# Interface changes in an antibody Fv modelled against ribosomal protein uL24

The target was uL24, a protein of the large ribosomal subunit, from Planctomycetota; the sequence used may represent one domain of it. The site was a surface of strands and loops on which small nonpolar residues lay among charged and polar ones.

Target sequence: MKIKKGDSVVIVTGDEKGPAVRKVVSVVDGGRKLVIEGVNRAFKHVRRGHPKSPQGGRLQVERPIDASNVKLHCGGCNSPVRVGYRFTDDGAKERFCKKCGAGAGVISPAKARYAKS

Starting Fv: VH: EVQLQESGPSLVKPSQTLSLTCSVTGDSSSSDYWSWIRKFPGNKLEYMGYISYSGGTFYHPSLKSRISITRDTSKNQYYLQLNSVTTEDTATYYCASESFDVWGAGTTVTVSS VL: DIVLTQSPATLSVTPGDSVSLSCRASQSVSDFLHWYQQKSHESPRLLIKYASTLVSGIPSRFSGSGSGTDFTLSINSVETEDFGMYFCQQLFPGPYTFGGGTKLEIK

Predicted starting complex, target first:
Amino acid sequence: MKIKKGDSVVIVTGDEKGPAVRKVVSVVDGGRKLVIEGVNRAFKHVRRGHPKSPQGGRLQVERPIDASNVKLHCGGCNSPVRVGYRFTDDGAKERFCKKCGAGAGVISPAKARYAKS
Amino acid sequence: EVQLQESGPSLVKPSQTLSLTCSVTGDSSSSDYWSWIRKFPGNKLEYMGYISYSGGTFYHPSLKSRISITRDTSKNQYYLQLNSVTTEDTATYYCASESFDVWGAGTTVTVSS
Amino acid sequence: DIVLTQSPATLSVTPGDSVSLSCRASQSVSDFLHWYQQKSHESPRLLIKYASTLVSGIPSRFSGSGSGTDFTLSINSVETEDFGMYFCQQLFPGPYTFGGGTKLEIK
Repeated sequence: MKIKKGDSVVIVTGDEKGPAVRKVVSVVDGGRKLVIEGVNRAFKHVRRGHPKSPQGGRLQVERPIDASNVKLHCGGCNSPVRVGYRFTDDGAKERFCKKCGAGAGVISPAKARYAKS
Repeated sequence: EVQLQESGPSLVKPSQTLSLTCSVTGDSSSSDYWSWIRKFPGNKLEYMGYISYSGGTFYHPSLKSRISITRDTSKNQYYLQLNSVTTEDTATYYCASESFDVWGAGTTVTVSS
Repeated sequence: DIVLTQSPATLSVTPGDSVSLSCRASQSVSDFLHWYQQKSHESPRLLIKYASTLVSGIPSRFSGSGSGTDFTLSINSVETEDFGMYFCQQLFPGPYTFGGGTKLEIK
């Protein structure tokens, strides 16, 4: 399943498992890992004068987790779901919710041979 | 090692706004978000919503028109505001950590004229 | 909303008995289910997270099992401090919900 920046996801397995719907901040390691808002936070020691911690010490940052640990959250079903893939009427490839059929975002733009005006 | 304490008025009149504070002391670094839960007379528990570290909120749909959860990170305090209360909002109100392993002692609020 | 039905409503036992408390969800919640104990005038105490994971500091006589829609909290050899209310909570889709509770009382 291809996860994109800005997706809403739920972490369904692993150490960071939890019920909250989270937003994907970035996709890293060729799509194998995700940085997710508020997830897998670790302290990073920073020097005195750091913009976010002028006194120095420990600063929390989100570290990547495996993309295989998450499922896409479907707003229509209000649940984590598996996705399928289909082509839209204008030839773009999109993810769709296998539970309710709602579109879950385009992953490939329309090609000229599929697009009709 | 984290402690939570709810505070606010014990009596609120109908149609007024209920305002409660959750004060967090100790090491709160293991929790990303903080929840509000209430317990009605008759032992019914209701999850009200949360606020995350980044300020994002979730509200129970039945409360969404009346509820606001806010925070002051400099004071490590989290606030519940419930507008237009009725006697059906009489309950004990709790705040809880993200994993629900730490709860405040609760504060009982009676809505009565 | 997902409805959690706890049974029995009241369970009367003698210390030393082993008991099972049921929580049934109106639709699958996977393993996103917590169990709590609440004694009179106290806040809820988390016992089991994610259906079967015992919380640190909780006695090993407590255990949880199940997934999907049917969940069980088991207490092996009930002790006098175990009497009180027990609630389940689901944390999966939409708004989180709680069961109506089971009262565990001395026979």

All structures and effects on binding were estimates from a structure prediction model, presumably reasonable but not measured. Binder residues carry the prefix H: or L: for the heavy or light chain, target residues have no prefix, and numbering is sequential along each chain. Each mutant was compared with the template, the best design up to that point.

In the starting model, L:F32, L:Y50, L:L91 and L:Y96 gathered around the K17–P19 loop, and L:D31 formed a salt bridge with K17. On the heavy chain, H:Y33 rested against A20, H:D32 and H:E98 paired with R22, and H:S54 hydrogen-bonded to E37.

## H:Y33W and H:Y53V

The mutant combining H:Y33W in CDR-H1 with H:Y53V in CDR-H2 ranked worse than the starting design. H:Y33 had lain against A20, while H:Y53 only grazed R41. The mutant could not be placed reliably on the target, so crowding by the larger indole ring remained only one possible explanation.

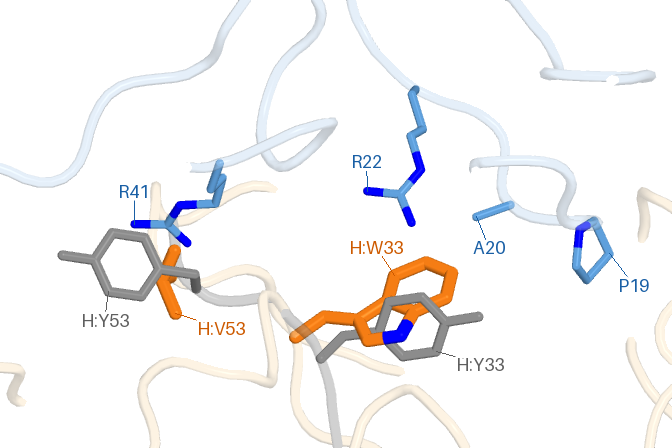
H:Y33W and H:Y53V near P19, A20, R22 and R41, with old side chains gray, new ones orange and target residues blue. These views use one predicted model apiece and draw its polar contacts as dashes; the text counts only contacts that most of the models share.

## L:G94E

L:G94E, in CDR-L3, was expected to hurt. The glycine had made marginal contact with N78, and no dependable binding geometry emerged for the glutamate. A carboxylate beside this neutral residue may have lacked a partner to offset its loss of water.

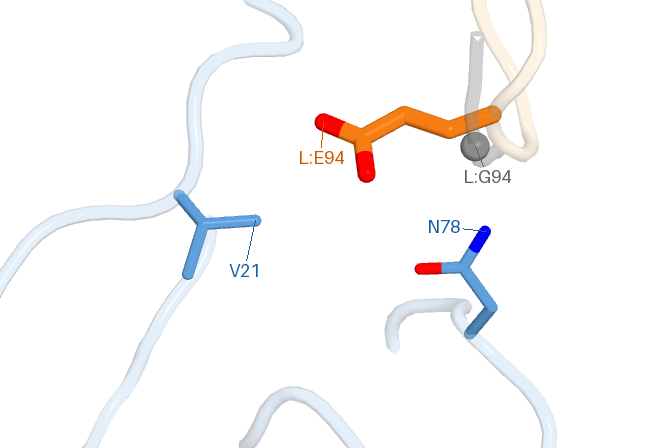
L:G94E, shown with V21 and N78.

## H:Y53G and L:D31N

Together, H:Y53G and L:D31N were predicted to be damaging. The CDR-L1 change removed the charge that had paired with K17, and the glycine removed a ring at the edge of R41. Loss of the salt bridge was a plausible cause, but the complex was modelled with too little certainty to tell.

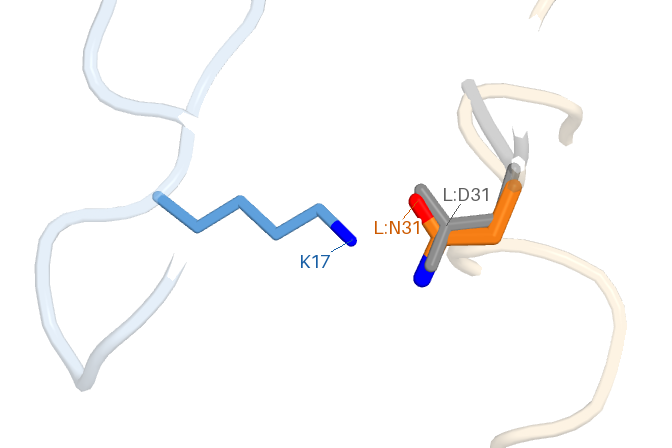
L:D31N beside K17, with the mutant laid onto the template's pose.

## H:Y53T and L:F92L

H:Y53T with L:F92L was predicted to be tolerated, ranking about level with the template, which was retained. L:F92 in CDR-L3 had leaned on S79 and H:Y53 had brushed R41, whereas neither replacement held a steady contact. Neither aromatic ring therefore appeared essential.

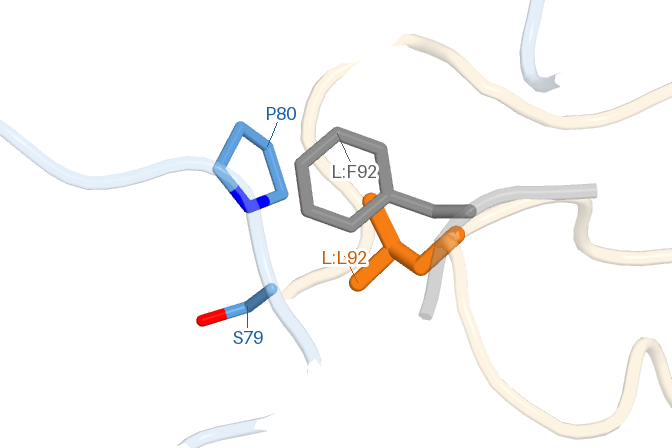
L:F92L next to S79 and P80.

## L:F32W and L:G94L

With L:F32W and L:G94L, the modelled interface improved greatly, and this mutant became the template. The CDR-L1 tryptophan kept the phenylalanine's contacts with K17, G18 and P19 and extended to V10 and V12. L:L94 settled against N78, and their backbones formed a hydrogen bond.

Elsewhere, H:D32 left G38 and H:S54 lost its hydrogen bond to E37. Broader nonpolar burial and a backbone anchor probably outweighed these losses, although the share of each change was unknown.

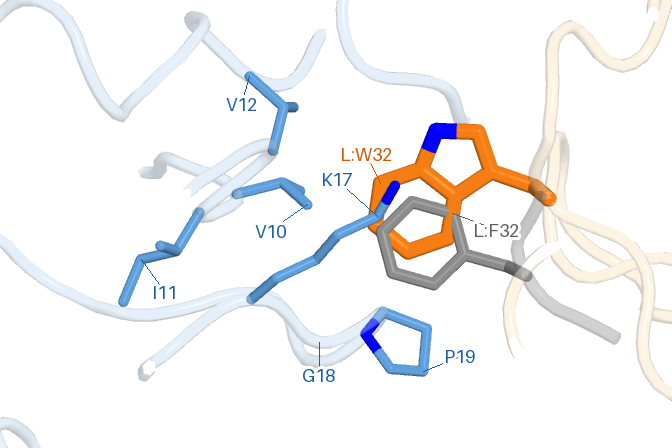
L:F32W among V10, I11, V12, K17, G18 and P19.

## L:W32T

L:W32T ranked far worse than the new template and gave no reliable complex. A short, branched threonine presumably could not span the surface from V10 and V12 to P19 that the flat indole had covered.

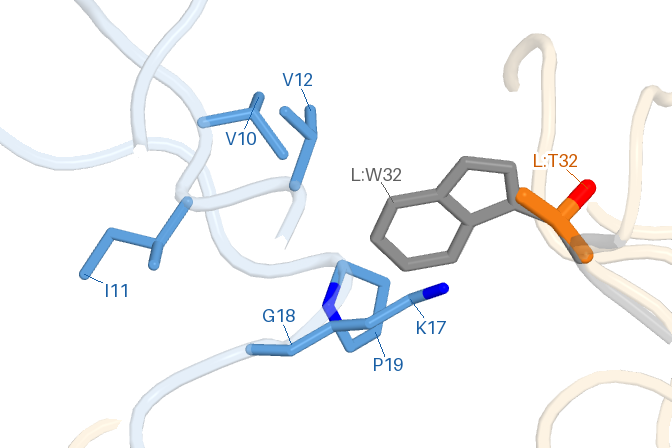
L:W32T superposed on the template's pose, with V10–V12 and K17–P19.

## L:W32K

A lysine at the same position, L:W32K, was expected to hurt severely, and its placement on the target was uncertain. Lysine has length but no broad face to lay over the valines and the loop. It would also have brought a positive charge close to K17.

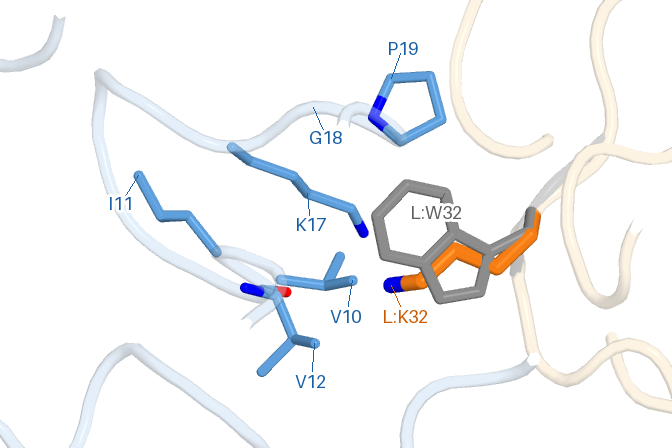
L:W32K superposed on the template's pose, with V10–V12 and K17–P19.

## L:L91W and L:L94V

The CDR-L3 pair L:L91W and L:L94V was predicted to be highly damaging. The leucines had contacted P19 and N78, respectively, and no trustworthy arrangement was found for their replacements. Tryptophan may have been too bulky beside P19, or the β-branched valine may have disturbed the backbone pairing with N78.

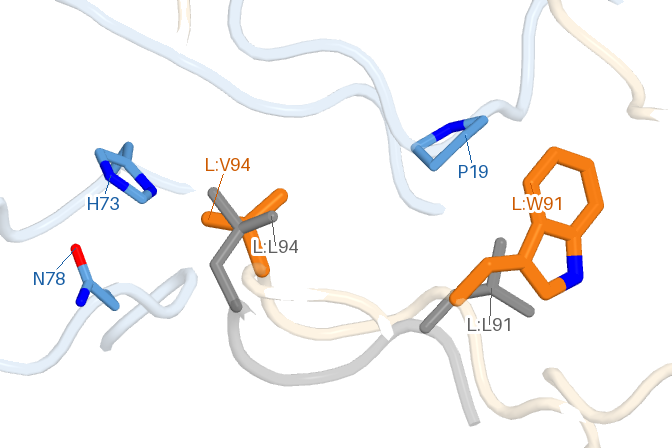
L:L91W and L:L94V with P19, H73 and N78.

## H:E98W and L:P93N

Combining H:E98W in CDR-H3 with L:P93N in CDR-L3 left the ranking essentially unchanged, and neither was carried forward. The tryptophan gave up the glutamate's salt bridge with R22 and contact with A20, lying instead along K17, G18 and P19. L:N93 hydrogen-bonded to the C77 backbone, where the proline had only skimmed C77–S79. The new contacts may have roughly compensated for the lost ion pair.

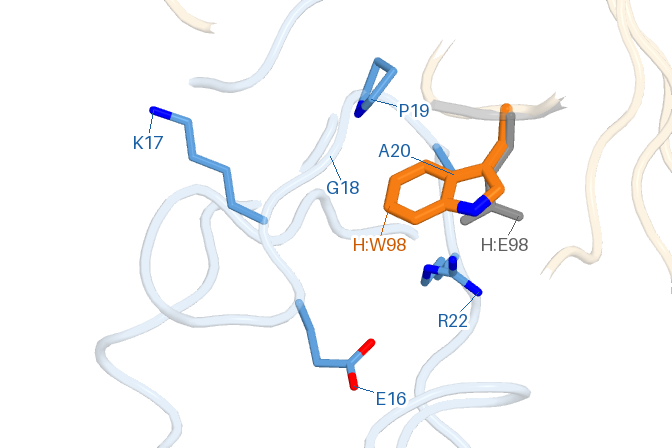
H:E98W alongside E16–A20 and R22.

## H:Y50F

The modelled interface deteriorated with H:Y50F in CDR-H2. The tyrosine had only just reached V21, and the phenylalanine made no consistent contact. The hydroxyl group seemed to matter, but these sparse contacts did not explain why.

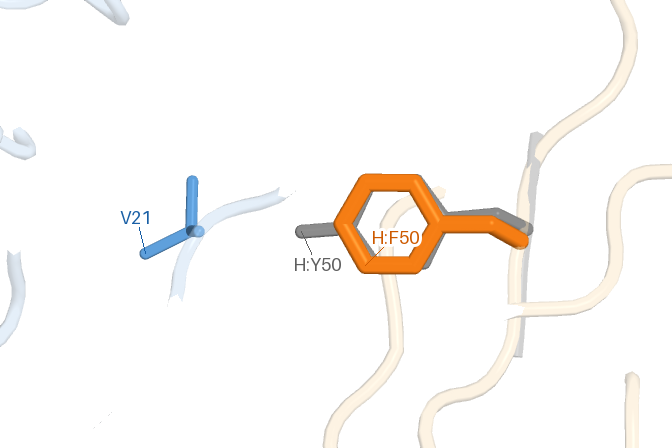
H:Y50F near V21.

## H:S54N and L:W32S

The mutant carrying H:S54N and L:W32S ranked far worse and could not be positioned with confidence. H:S54 had been at the margin of E37, whereas L:W32 had covered both the valines and the loop. Given the earlier replacements of L:W32, losing the indole was the likelier cause, though the asparagine was not tested alone.

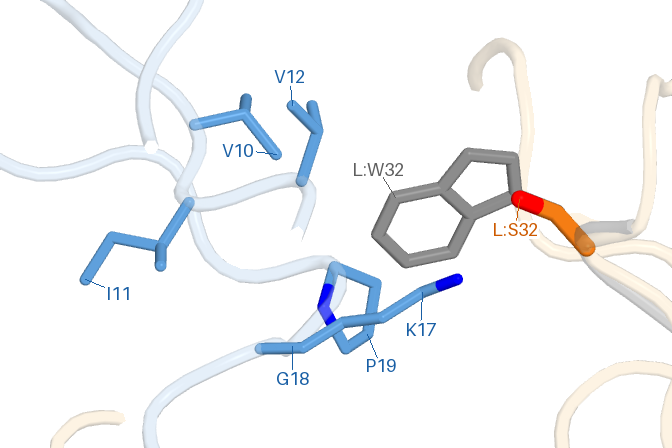
L:W32S laid onto the template's pose, with V10–V12 and K17–P19.

## H:D32S and L:D31Y

H:D32S with L:D31Y made the modelled interface deteriorate sharply. In this template, H:D32 formed a salt bridge with R41, and L:D31 with K17. The serine instead hydrogen-bonded to R22 and touched G38, the tyrosine bonded to the V12 backbone, and L:W32 lost contact with V10. Neutral hydrogen bonds were apparently a poor exchange for charge pairing with these basic residues, and the altered seating of the tryptophan may have added to the cost.

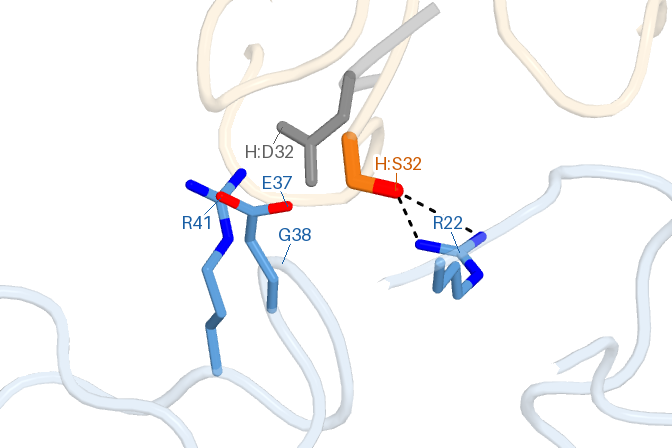
H:D32S with R22, E37, G38 and R41.

## L:L91V and L:L94Y

L:L91V and L:L94Y were together expected to hurt. The valine still met P19, and the tyrosine kept a backbone hydrogen bond to N78 but no longer nestled against it. Contacts gained between H:D32 and G38 and between H:Y33 and R22 did not compensate, suggesting that one or both leucines fitted better.

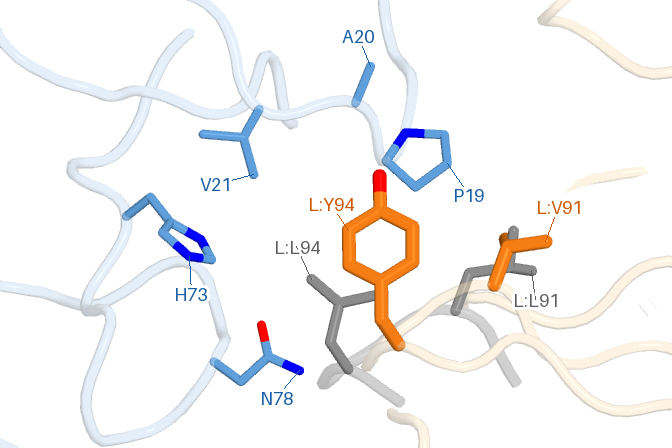
L:L91V and L:L94Y with P19–V21, H73 and N78.

## H:S54Y

H:S54Y was predicted to be advantageous and was adopted into the template. Where the CDR-H2 serine had scarcely reached E37, the tyrosine lay against it, and L:F92 gained a contact with P19. The longer aromatic side chain probably filled a gap at this part of the site.

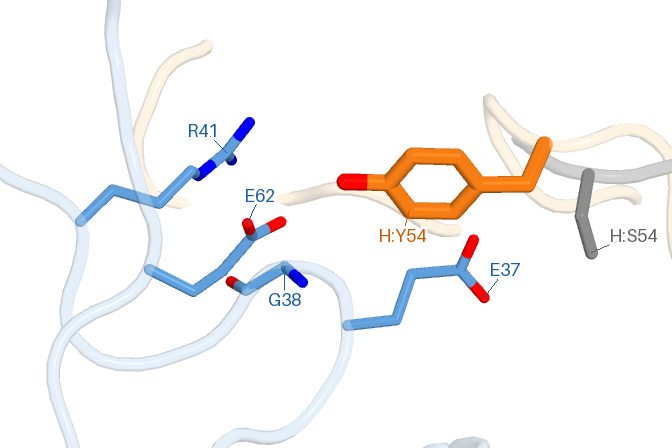
H:S54Y near E37, G38, R41 and E62.

## H:Y54H

Exchanging that tyrosine for histidine, H:Y54H, gave a mutant that ranked worse. The smaller ring made only glancing contact with E37, and L:F92 withdrew from V10 and P19, although H:Y53 gained a hydrogen bond to E37. As with serine, the side chain appeared too small to cover the glutamate.

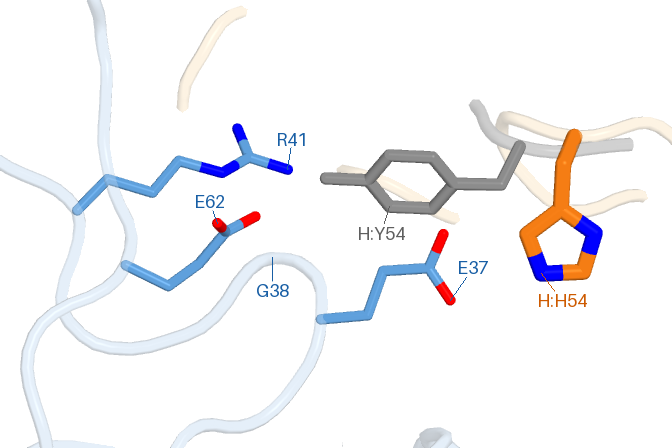
H:Y54H near E37, G38, R41 and E62.

## L:S30E and L:P93A

L:S30E with L:P93A ranked better, and both changes were kept. The CDR-L1 serine had made no stable contact, whereas the glutamate formed a salt bridge with K71. The alanine only brushed C77–S79, where the proline had rested on N78.

H:Y33 also gained contact with R22, and L:Y96 met P19 and hydrogen-bonded to its backbone, while L:F92 left V10 and P19. The benefit could have come from the new ion pair, from a CDR-L3 freed of proline's constraint, or from both.

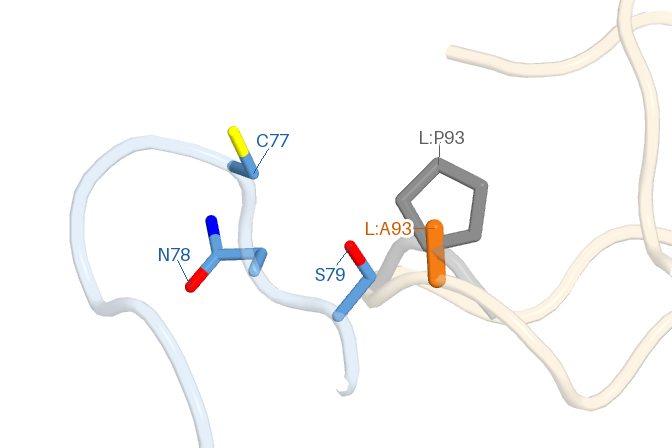
L:P93A beside C77, N78 and S79.

## The resulting design

The best design carried H:S54Y, L:S30E, L:F32W, L:P93A and L:G94L. It ranked far better than the starting Fv, and its interface was predicted with confidence.

Final Fv: VH: EVQLQESGPSLVKPSQTLSLTCSVTGDSSSSDYWSWIRKFPGNKLEYMGYISYYGGTFYHPSLKSRISITRDTSKNQYYLQLNSVTTEDTATYYCASESFDVWGAGTTVTVSS VL: DIVLTQSPATLSVTPGDSVSLSCRASQSVEDWLHWYQQKSHESPRLLIKYASTLVSGIPSRFSGSGSGTDFTLSINSVETEDFGMYFCQQLFALPYTFGGGTKLEIK

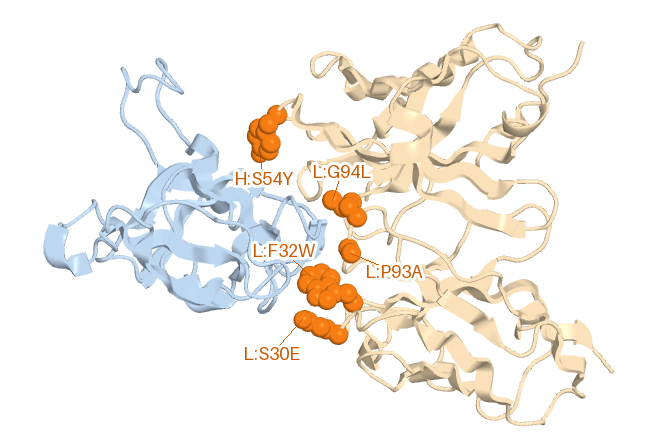
The whole final complex, with the target pale blue, the binder pale orange and side chains that differ from the start as orange spheres.

## What the target wanted from a binder

The predictions favored a broad aromatic side chain at position L:32, where tryptophan covered V10, V12 and the K17–P19 loop, supported by L:Y50, L:L91 and L:Y96. They also favored leucine at L:94, paired through its backbone with N78, and tyrosines at H:33, over A20–R22, and H:54, over E37 and G38. Around these contacts, acidic side chains matched the target's basic residues: L:E30 with K71, L:D31 with K17, and H:D32 and H:E98 with R22. Positions H:53, H:98, L:92 and L:93 accepted certain replacements, though only paired changes were examined.

The predictions argued most clearly against a small or positively charged residue at L:32, and also against glutamate at L:94, histidine at H:54 and removal of the H:Y50 hydroxyl. Paired changes further disfavored neutralizing H:D32 and L:D31 together, or replacing the leucines at L:91 and L:94 with a mix of aromatic and β-branched side chains.